# Substitutions in a minibinder against a DUF1844 domain-containing protein

The target is a DUF1844 domain-containing protein.

Target sequence: MITSLGRFDNLGEASVGEIELERDFIRDSLEVLRGTGQISNDAFLDAGTIQGGLSLLLSLISQGISEEEAAIQLNSLKQRANSLEEKYPGLDEKIEKIRR

Starting binder sequence: MKPLSAKAVLKFAEEILEAAKSTTDQNRLDFLVQDAYDLVELIDFYLSRKTGDKKALKKIKNYLRNIIKKAKNVEEAMKKIIKWIKKNL

This is the structural model for those sequences.
């Protein structure tokens, strides 16, 4: 999840579509990982808050919030992703293996 | 540049409700419960910009979180939270 959020260091108009694609990738990857027993139910729900936070970010952007407000929300998600990797070591690598 | 509004909060809540109505997939429903908790955090954020009364904010947050915990499903929770938003925001 750290890798996914690292793609969005610069928020701009072009990043809306990229955020949507990455949100969908995270959601679908987590469903696969739980369905195949590679992550626990706790990891699935905790990591699912990242895809949910991206959905919130997309909703707010579509309603015209400032770039400053959007950056606050994105930075909060980045901090959460770092905490998730500490709690569930290897989660980022498992997701990135699906991307390959 | 547009600040966060009550209309934006309501729109996100309605999106969660519509998603809950449109799926029977338990993975999607599990994630929608987390979206409902994110909505409560968004409401708390919205209200914190209007008041410094931390005790009142904590009571509201606990009340809304209890709606999610006690509802039989996320659709029921969202209907109740949307009613609360329309009345209080």
């Amino acid at each position: 999840m750290i890798t996914s959020l690292g793609r969005f260091d610069n928020l701009g108009e072009a990043s809306v579509g990229e955020i949507e694609l990455e949100r969908d990738f995270i959601r679908d990857s987590l469903e696969v990982l739980r369905g195949t027993g590679q992550i626990s139910n706790d990891a699935f729900l905790d990591a699912g808050t990242i895809q949910g936070g991206l959905s919130l970010l997309l909703s707010l952007i579509s309603q015209g919030i400032s770039e400053e407000e959007a950056a606050i929300q994105l930075n909060s998600l980045k901090q959460r992703a770092n905490s998730l990797e500490e709690k569930y070591p290897g989660l980022d690598e498992k997701i990135e293996k699906i991307r390959r | 540049m547009k600040p966060l509004s009550a209309k934006a909060v309501l729109k996100f809540a309605e999106e969660i409700l519509e998603a809950a109505k449109s799926t029977t997939d338990q993975n999607r429903l599990d994630f929608l419960v987390q979206d409902a908790y994110d909505l409560v955090e968004l409401i708390d954020f919205y209200l914190s910009r209007k008041t410094g009364d931390k005790k009142a904010l904590k009571k509201i947050k606990n009340y809304l979180r209890n709606i999610i915990k006690k509802a039989k499903n996320v659709e029921e929770a969202m209907k109740k939270i949307i009613k609360w938003i329309k009345k209080n925001l």

Every structure and outcome described here is predicted by computation rather than measured, so real binding may differ.

## Trial 1: E15L

Q: What happens when E15L replaces a glutamate in the binder's first helix with leucine?

A: The calculation disfavors it, so the starting sequence remains the working design. Binder E15 forms a hydrogen bond with target S59, which a leucine side chain cannot do. The variant has no reliable placement on the target, so blaming the lost bond is an inference.

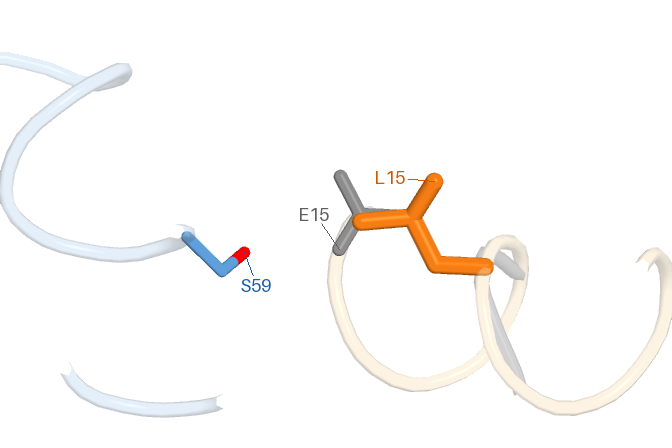
E15L is overlaid on the earlier design's pose, with the old side chain in gray, the new one in orange and target S59 in blue. The close-ups each come from a single predicted structure, whose polar contacts are dashed; the discussion ignores those that don't recur across predictions.

## Trial 2: F12D

Q: How does the binder fare when F12D exchanges an aromatic ring in the first helix for a short acidic side chain?

A: This substitution is disfavored and is not kept. Binder F12 rests against target L56, whereas the aspartate variant cannot be positioned with confidence. A carboxylate probably makes a poor neighbor for leucine, which offers no polar partner in exchange for the water it displaces.

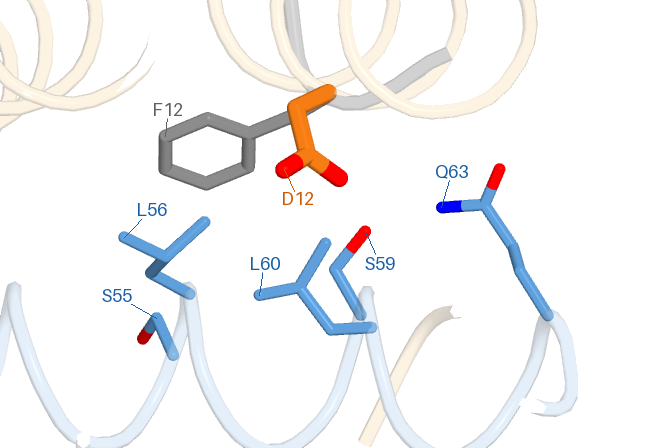
F12D is superimposed on the earlier design's pose beside target S55, L56, S59, L60 and Q63.

## Trial 3: A8M

Q: A8M puts a long, flexible methionine in place of an alanine in the binder's first helix. What is the effect?

A: The calculation strongly favors it, and A8M enters the working design. Alanine only grazes target L60 and Q63. Methionine nestles against both, reaches target I65 and has a backbone hydrogen bond to Q63, suggesting that it fills a largely nonpolar space. Elsewhere, binder L4 gains contact with target I65 and binder D38 gains a salt bridge with target R80, so the benefit may extend beyond the methionine itself.

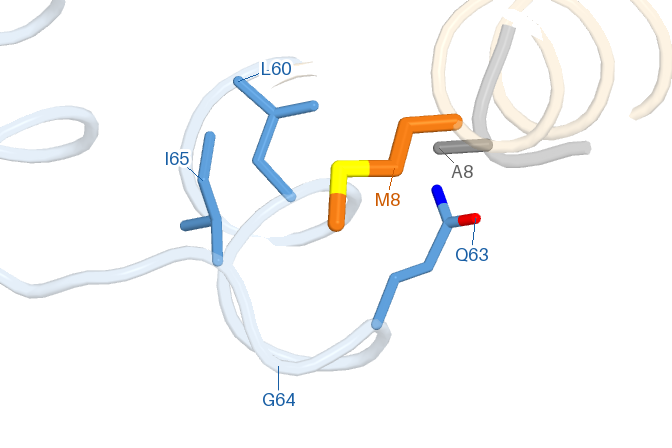
A8M is shown with target L60, Q63, G64 and I65.

## Trial 4: R49V

Q: What follows when R49V swaps an arginine in the binder's second helix for valine?

A: The variant is disfavored, leaving the working design as it is. Binder R49 forms a salt bridge with target E69. Short, uncharged valine keeps no consistent contact with the target, and the missing charge pair is the likely cost.

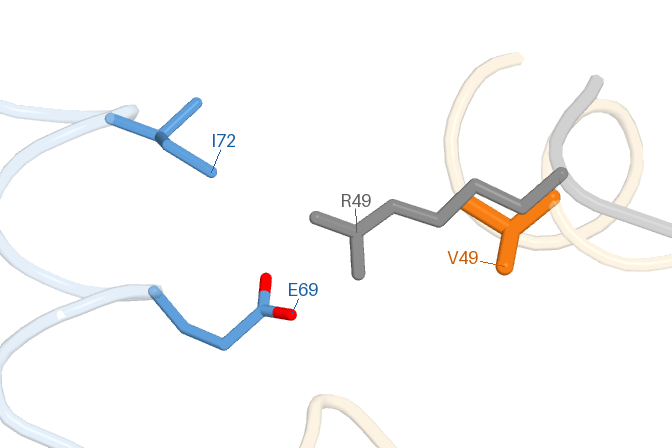
R49V is shown with target E69 and I72.

## Trial 5: D35E

Q: D35E lengthens an acidic side chain in the binder's second helix by one carbon. How is it received?

A: It is strongly disfavored and is set aside. Binder D35 only brushes target Q51 and G52, and with glutamate the prediction settles on no dependable binding arrangement. Such faint starting contacts do not explain so large a setback.

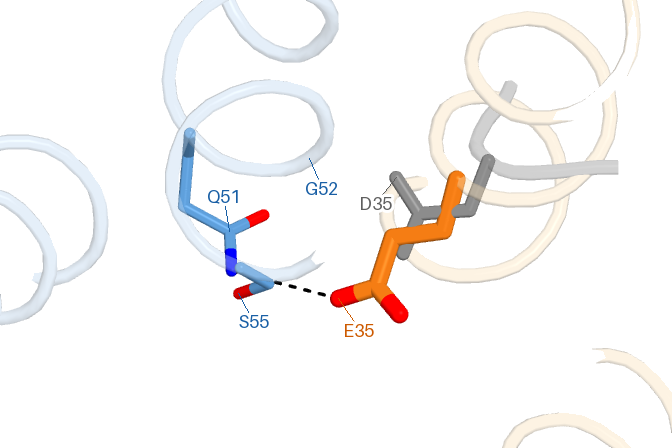
D35E is shown with target Q51, G52 and S55.

## Trial 6: D30Y

Q: How does D30Y, from aspartate to tyrosine early in the binder's second helix, compare with the working design?

A: The calculation disfavors the tyrosine, so D30 stays. The aspartate's salt bridge with target R34 gives way to tyrosine contacts with target F44 and L45. Binder N27 also loses its hydrogen bond to R34, and binder F31 loses contact with target L30. The new packing apparently cannot repay these losses, even though binder D25 no longer sits near the like charge of target E31.

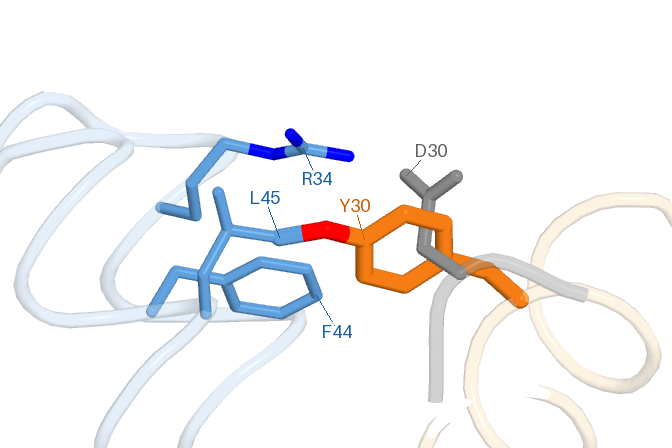
D30Y is shown with target R34, F44 and L45.

## Trial 7: E15M

Q: What does E15M do by placing methionine at this glutamate position in the binder's first helix?

A: Methionine is disfavored, and E15 is retained. The new side chain lies against target S59 but loses the glutamate's hydrogen bond to it, and the backbone hydrogen bond between binder M8 and target Q63 also disappears. Taken with E15L, this suggests that the serine hydroxyl is better served by a polar partner.

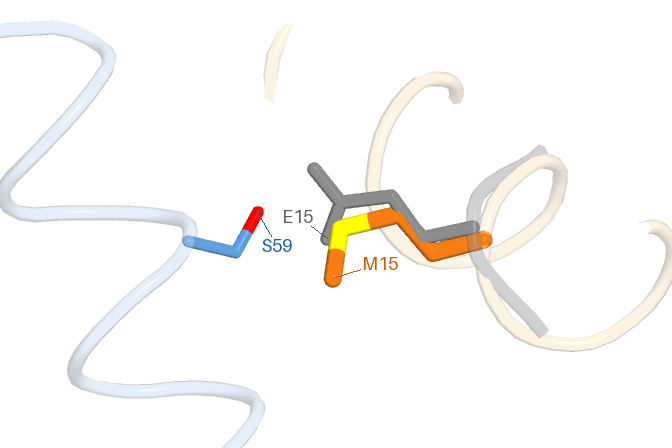
E15M is shown with target S59.

## Trial 8: L4K

Q: L4K changes a leucine in the binder's opening loop to lysine. What is the result?

A: The calculation strongly disfavors it, and L4 remains. The leucine sits against target I65 and has a backbone hydrogen bond to target E69. Lysine might seem a match for that glutamate, yet the variant's position on the target becomes uncertain. Putting a charge into the nonpolar contact with I65 is a plausible cause.

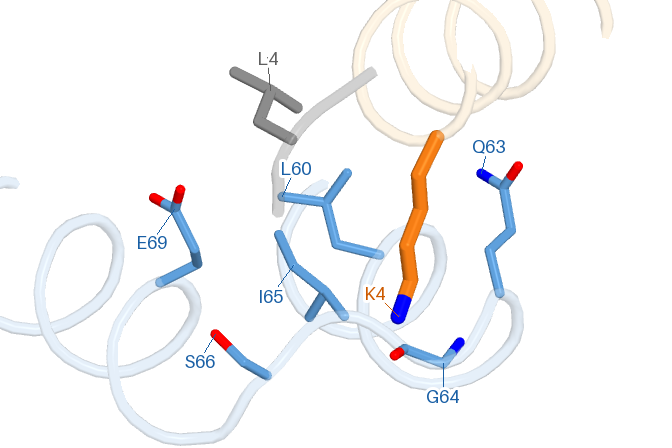
L4K is overlaid on the earlier design's pose beside target L60, Q63, G64, I65, S66 and E69.

## Trial 9: N27G

Q: What happens when N27G removes the side chain of an asparagine near the start of the binder's second helix?

A: Glycine is heavily disfavored and is not carried forward. Binder N27 contacts target E31 and F44 and forms a hydrogen bond with target R34, while glycine keeps only a glancing contact with E31. Those losses probably matter, and glycine's flexibility may also loosen the helix.

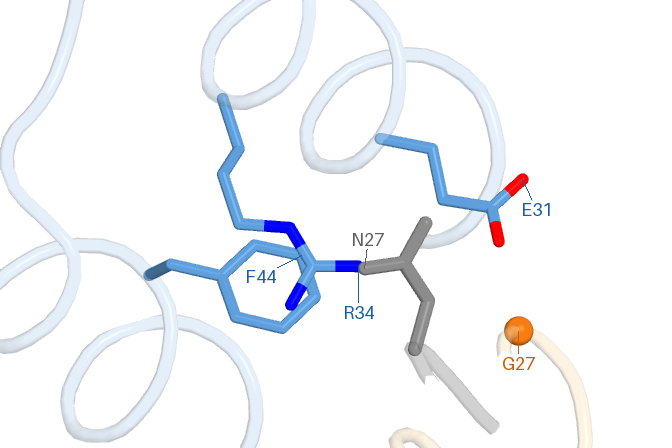
N27G is shown with target E31, R34 and F44.

## Trial 10: M1S

Q: How does the design respond when M1S turns the binder's first residue from methionine into serine?

A: The calculation favors it, so M1S joins A8M in the working design. Both residues lie against target S66, and the contacts do not explain the gain. A small polar residue may simply suit the end of the chain.

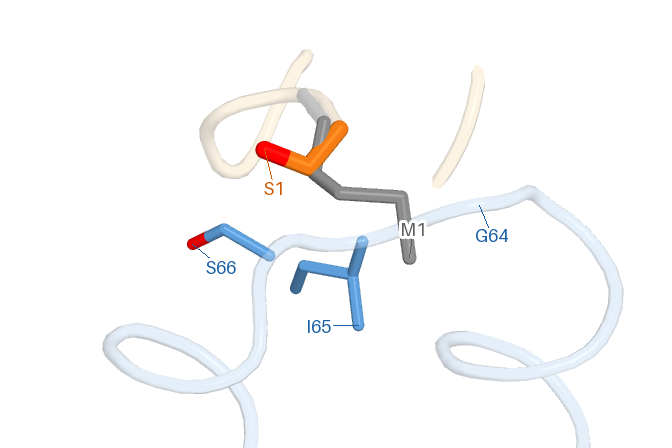
M1S is shown with target G64, I65 and S66.

## Trial 11: N27E

Q: N27E replaces the neutral asparagine in the binder's second helix with a negatively charged glutamate. How does it fare?

A: It is disfavored, and the working design keeps N27. Glutamate still touches target E31, but now brings like charges together and lacks the asparagine's contact with target F44 and hydrogen bond to target R34. Binder R28 also loses its salt bridge with E31. New contacts from binder L4, F12 and F31 to target L60, S59 and E31, respectively, apparently fail to compensate.

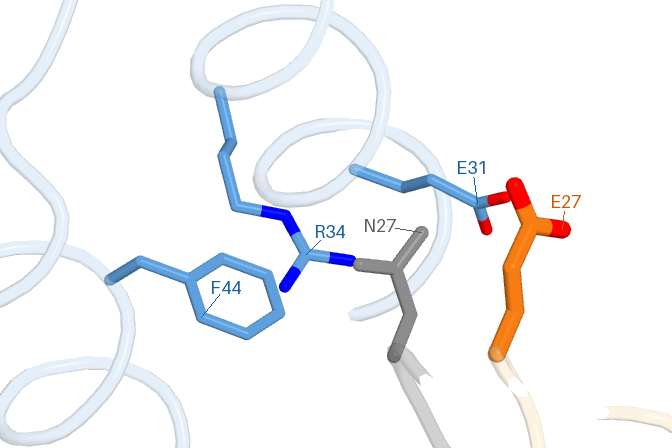
N27E is shown with target E31, R34 and F44.

## Trial 12: K7R

Q: What comes of K7R, a change from lysine to arginine in the binder's first helix?

A: The calculation is essentially indifferent, and K7 stays. Either side chain only skims target Q63. With the positive charge preserved and so little contact involved, there seems to be little to gain or lose.

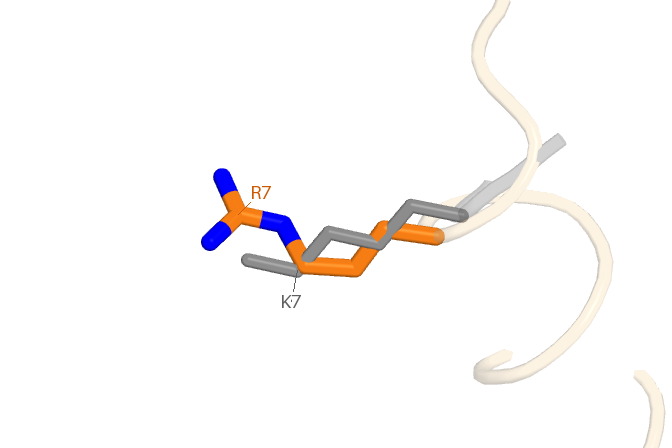
K7R is shown with no target residue near enough to be drawn.

## Trial 13: D35E

Q: With M1S now in the working design, how does D35E in the binder's second helix turn out?

A: It is neither favored nor disfavored, and is not adopted. Where aspartate hardly reaches target Q51 and G52, glutamate forms a hydrogen bond with Q51 and rests on G52. Binder L4 and F12 also gain contacts with target L60 and S59, respectively, without a net benefit. Only the distant M1S separates this variant from that of trial 5, so the earlier setback may reflect an unsteady prediction more than a local misfit.

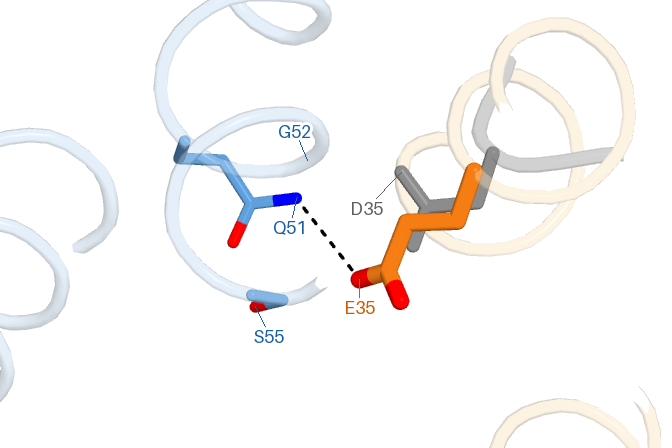
D35E is shown beside target Q51, G52 and S55.

## Trial 14: Q34A

Q: Q34A shortens a glutamine in the binder's second helix to alanine. What does this do?

A: Alanine is favored by the calculation and becomes part of the working design. Glutamine lies against target L45 and T49, while alanine meets target G48 and T49. Glycine leaves the target helix's backbone exposed, so a small, helix-friendly residue may fit more closely there.

Other contacts shift too. Binder L4, F12 and F31 pick up target L60, S59 and E31, respectively. Binder N27 loses target F44, and binder R28 loses both its packing against target R27 and its salt bridge with E31. The gain may come from this overall resettling.

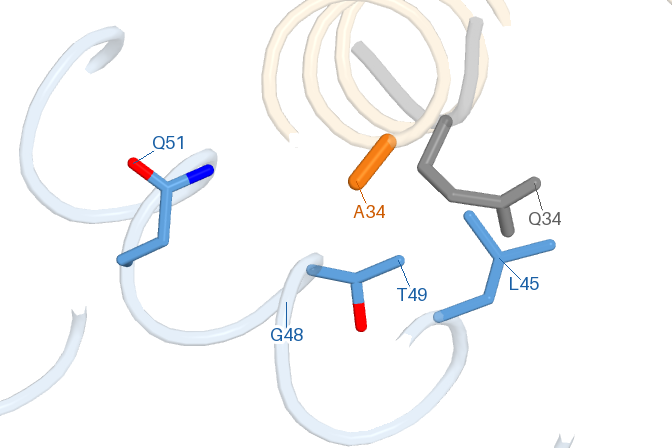
Q34A is shown with target L45, G48, T49 and Q51.

## Trial 15: E41W

Q: What is the effect of E41W, which puts a bulky tryptophan in place of a glutamate in the binder's second helix?

A: The result is about level with the working design, which keeps E41. Glutamate scarcely meets target R80, whereas tryptophan spreads across target Q73, S76 and R80. Meanwhile, binder L4 loses its backbone hydrogen bond to target E69, which may offset the broader contact.

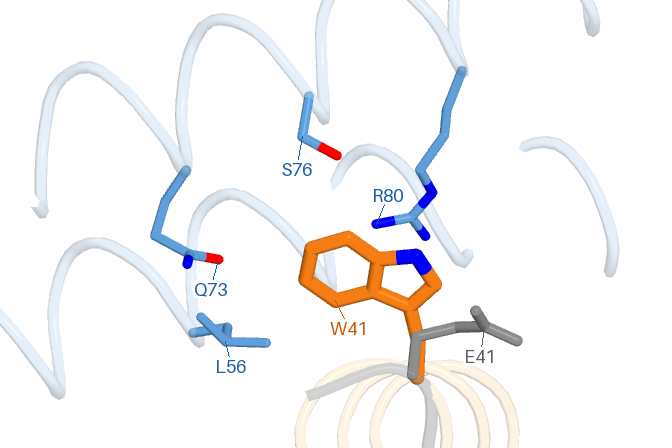
E41W is shown with target L56, Q73, S76 and R80.

## Trial 16: D35E

Q: How does D35E fare now that its neighbor in the binder's second helix is A34?

A: The calculation shows no real preference, so D35 remains. In this background, aspartate already has a hydrogen bond to target Q51. Glutamate trades it for a salt bridge with target R27 and contact with target G52, seemingly an even exchange.

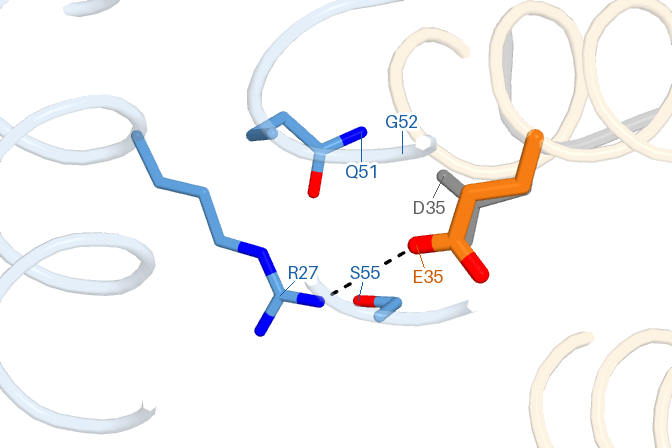
D35E is shown with target R27, Q51, G52 and S55.

## Trial 17: D38V

Q: D38V replaces an aspartate midway along the binder's second helix with nonpolar valine. What happens?

A: The outcome is roughly neutral, and valine is not taken up. Both residues contact target T49 and G52. Valine gives up the salt bridge with target R80 and a hydrogen bond to the backbone of target G53, but reaches target L56. Binder L4 and F12 also lose target L60 and S59, respectively. The new nonpolar contact may balance these losses.

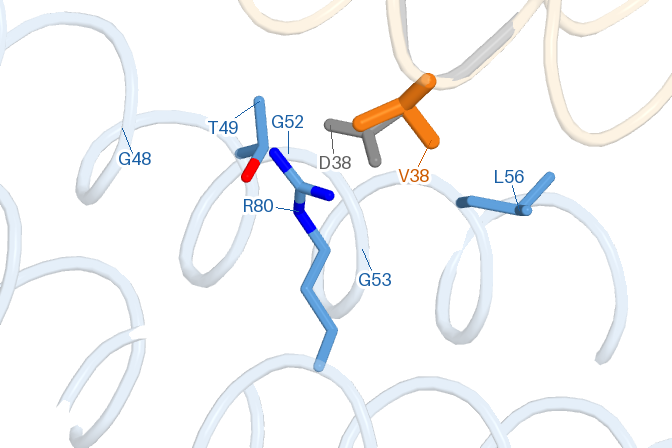
D38V is shown with target G48, T49, G52, G53, L56 and R80.

## Trial 18: K2A

Q: What follows when K2A trims a lysine in the binder's opening loop to alanine?

A: Neither residue is clearly favored, and K2 stays. Both form hydrogen bonds from their own backbone to that of target G64 and S66. This pairing does not use the lysine side chain, which probably explains the tolerance.

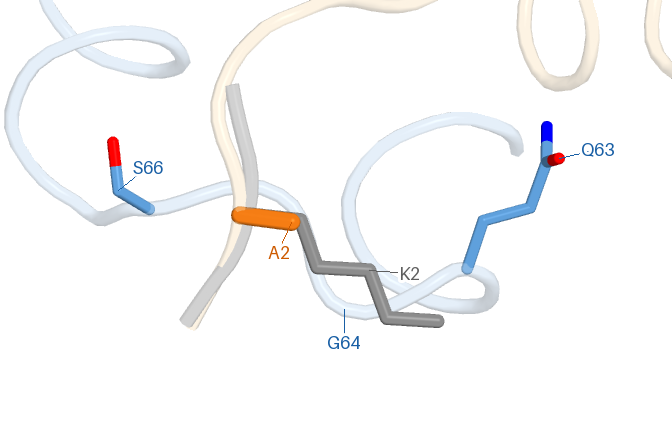
K2A is shown with target Q63, G64 and S66.

## The overall best design

The best design carries M1S, A8M and Q34A. The calculation strongly favors it over the starting sequence and predicts its interface with confidence.

Final binder sequence: SKPLSAKMVLKFAEEILEAAKSTTDQNRLDFLVADAYDLVELIDFYLSRKTGDKKALKKIKNYLRNIIKKAKNVEEAMKKIIKWIKKNL

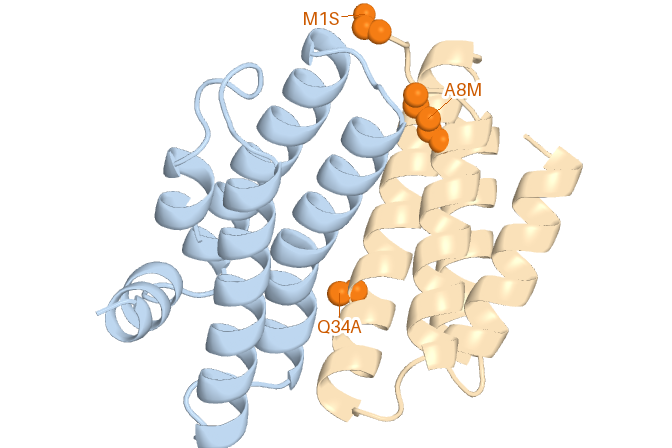
The whole final complex is shown with the target in pale blue, the binder in pale orange and the side chains that differ from the start as orange spheres.

## What this target wants from a binder

The predictions favor nonpolar side chains against target L56, L60 and I65, supplied by binder L4, M8 and F12. They also favor a small residue at binder position 34, facing target G48 and T49. Binder F31, V33, L42 and F45 add further packing, though no substitution tests them.

Around these contacts, the predictions favor matched polar partners: binder E15 with target S59, binder N27 and D30 with target R34, and binder R49 with target E69. Serine is preferred to methionine at binder position 1, for unclear reasons. Binder positions 2, 7, 38 and 41 tolerate the substitutions tried, while glutamate at 35 is neutral at best.

The binder changes to avoid, by these predictions, are charges at positions 4 and 12, nonpolar or aromatic replacements for the polar partners at 15, 30 and 49, and glycine or glutamate at 27.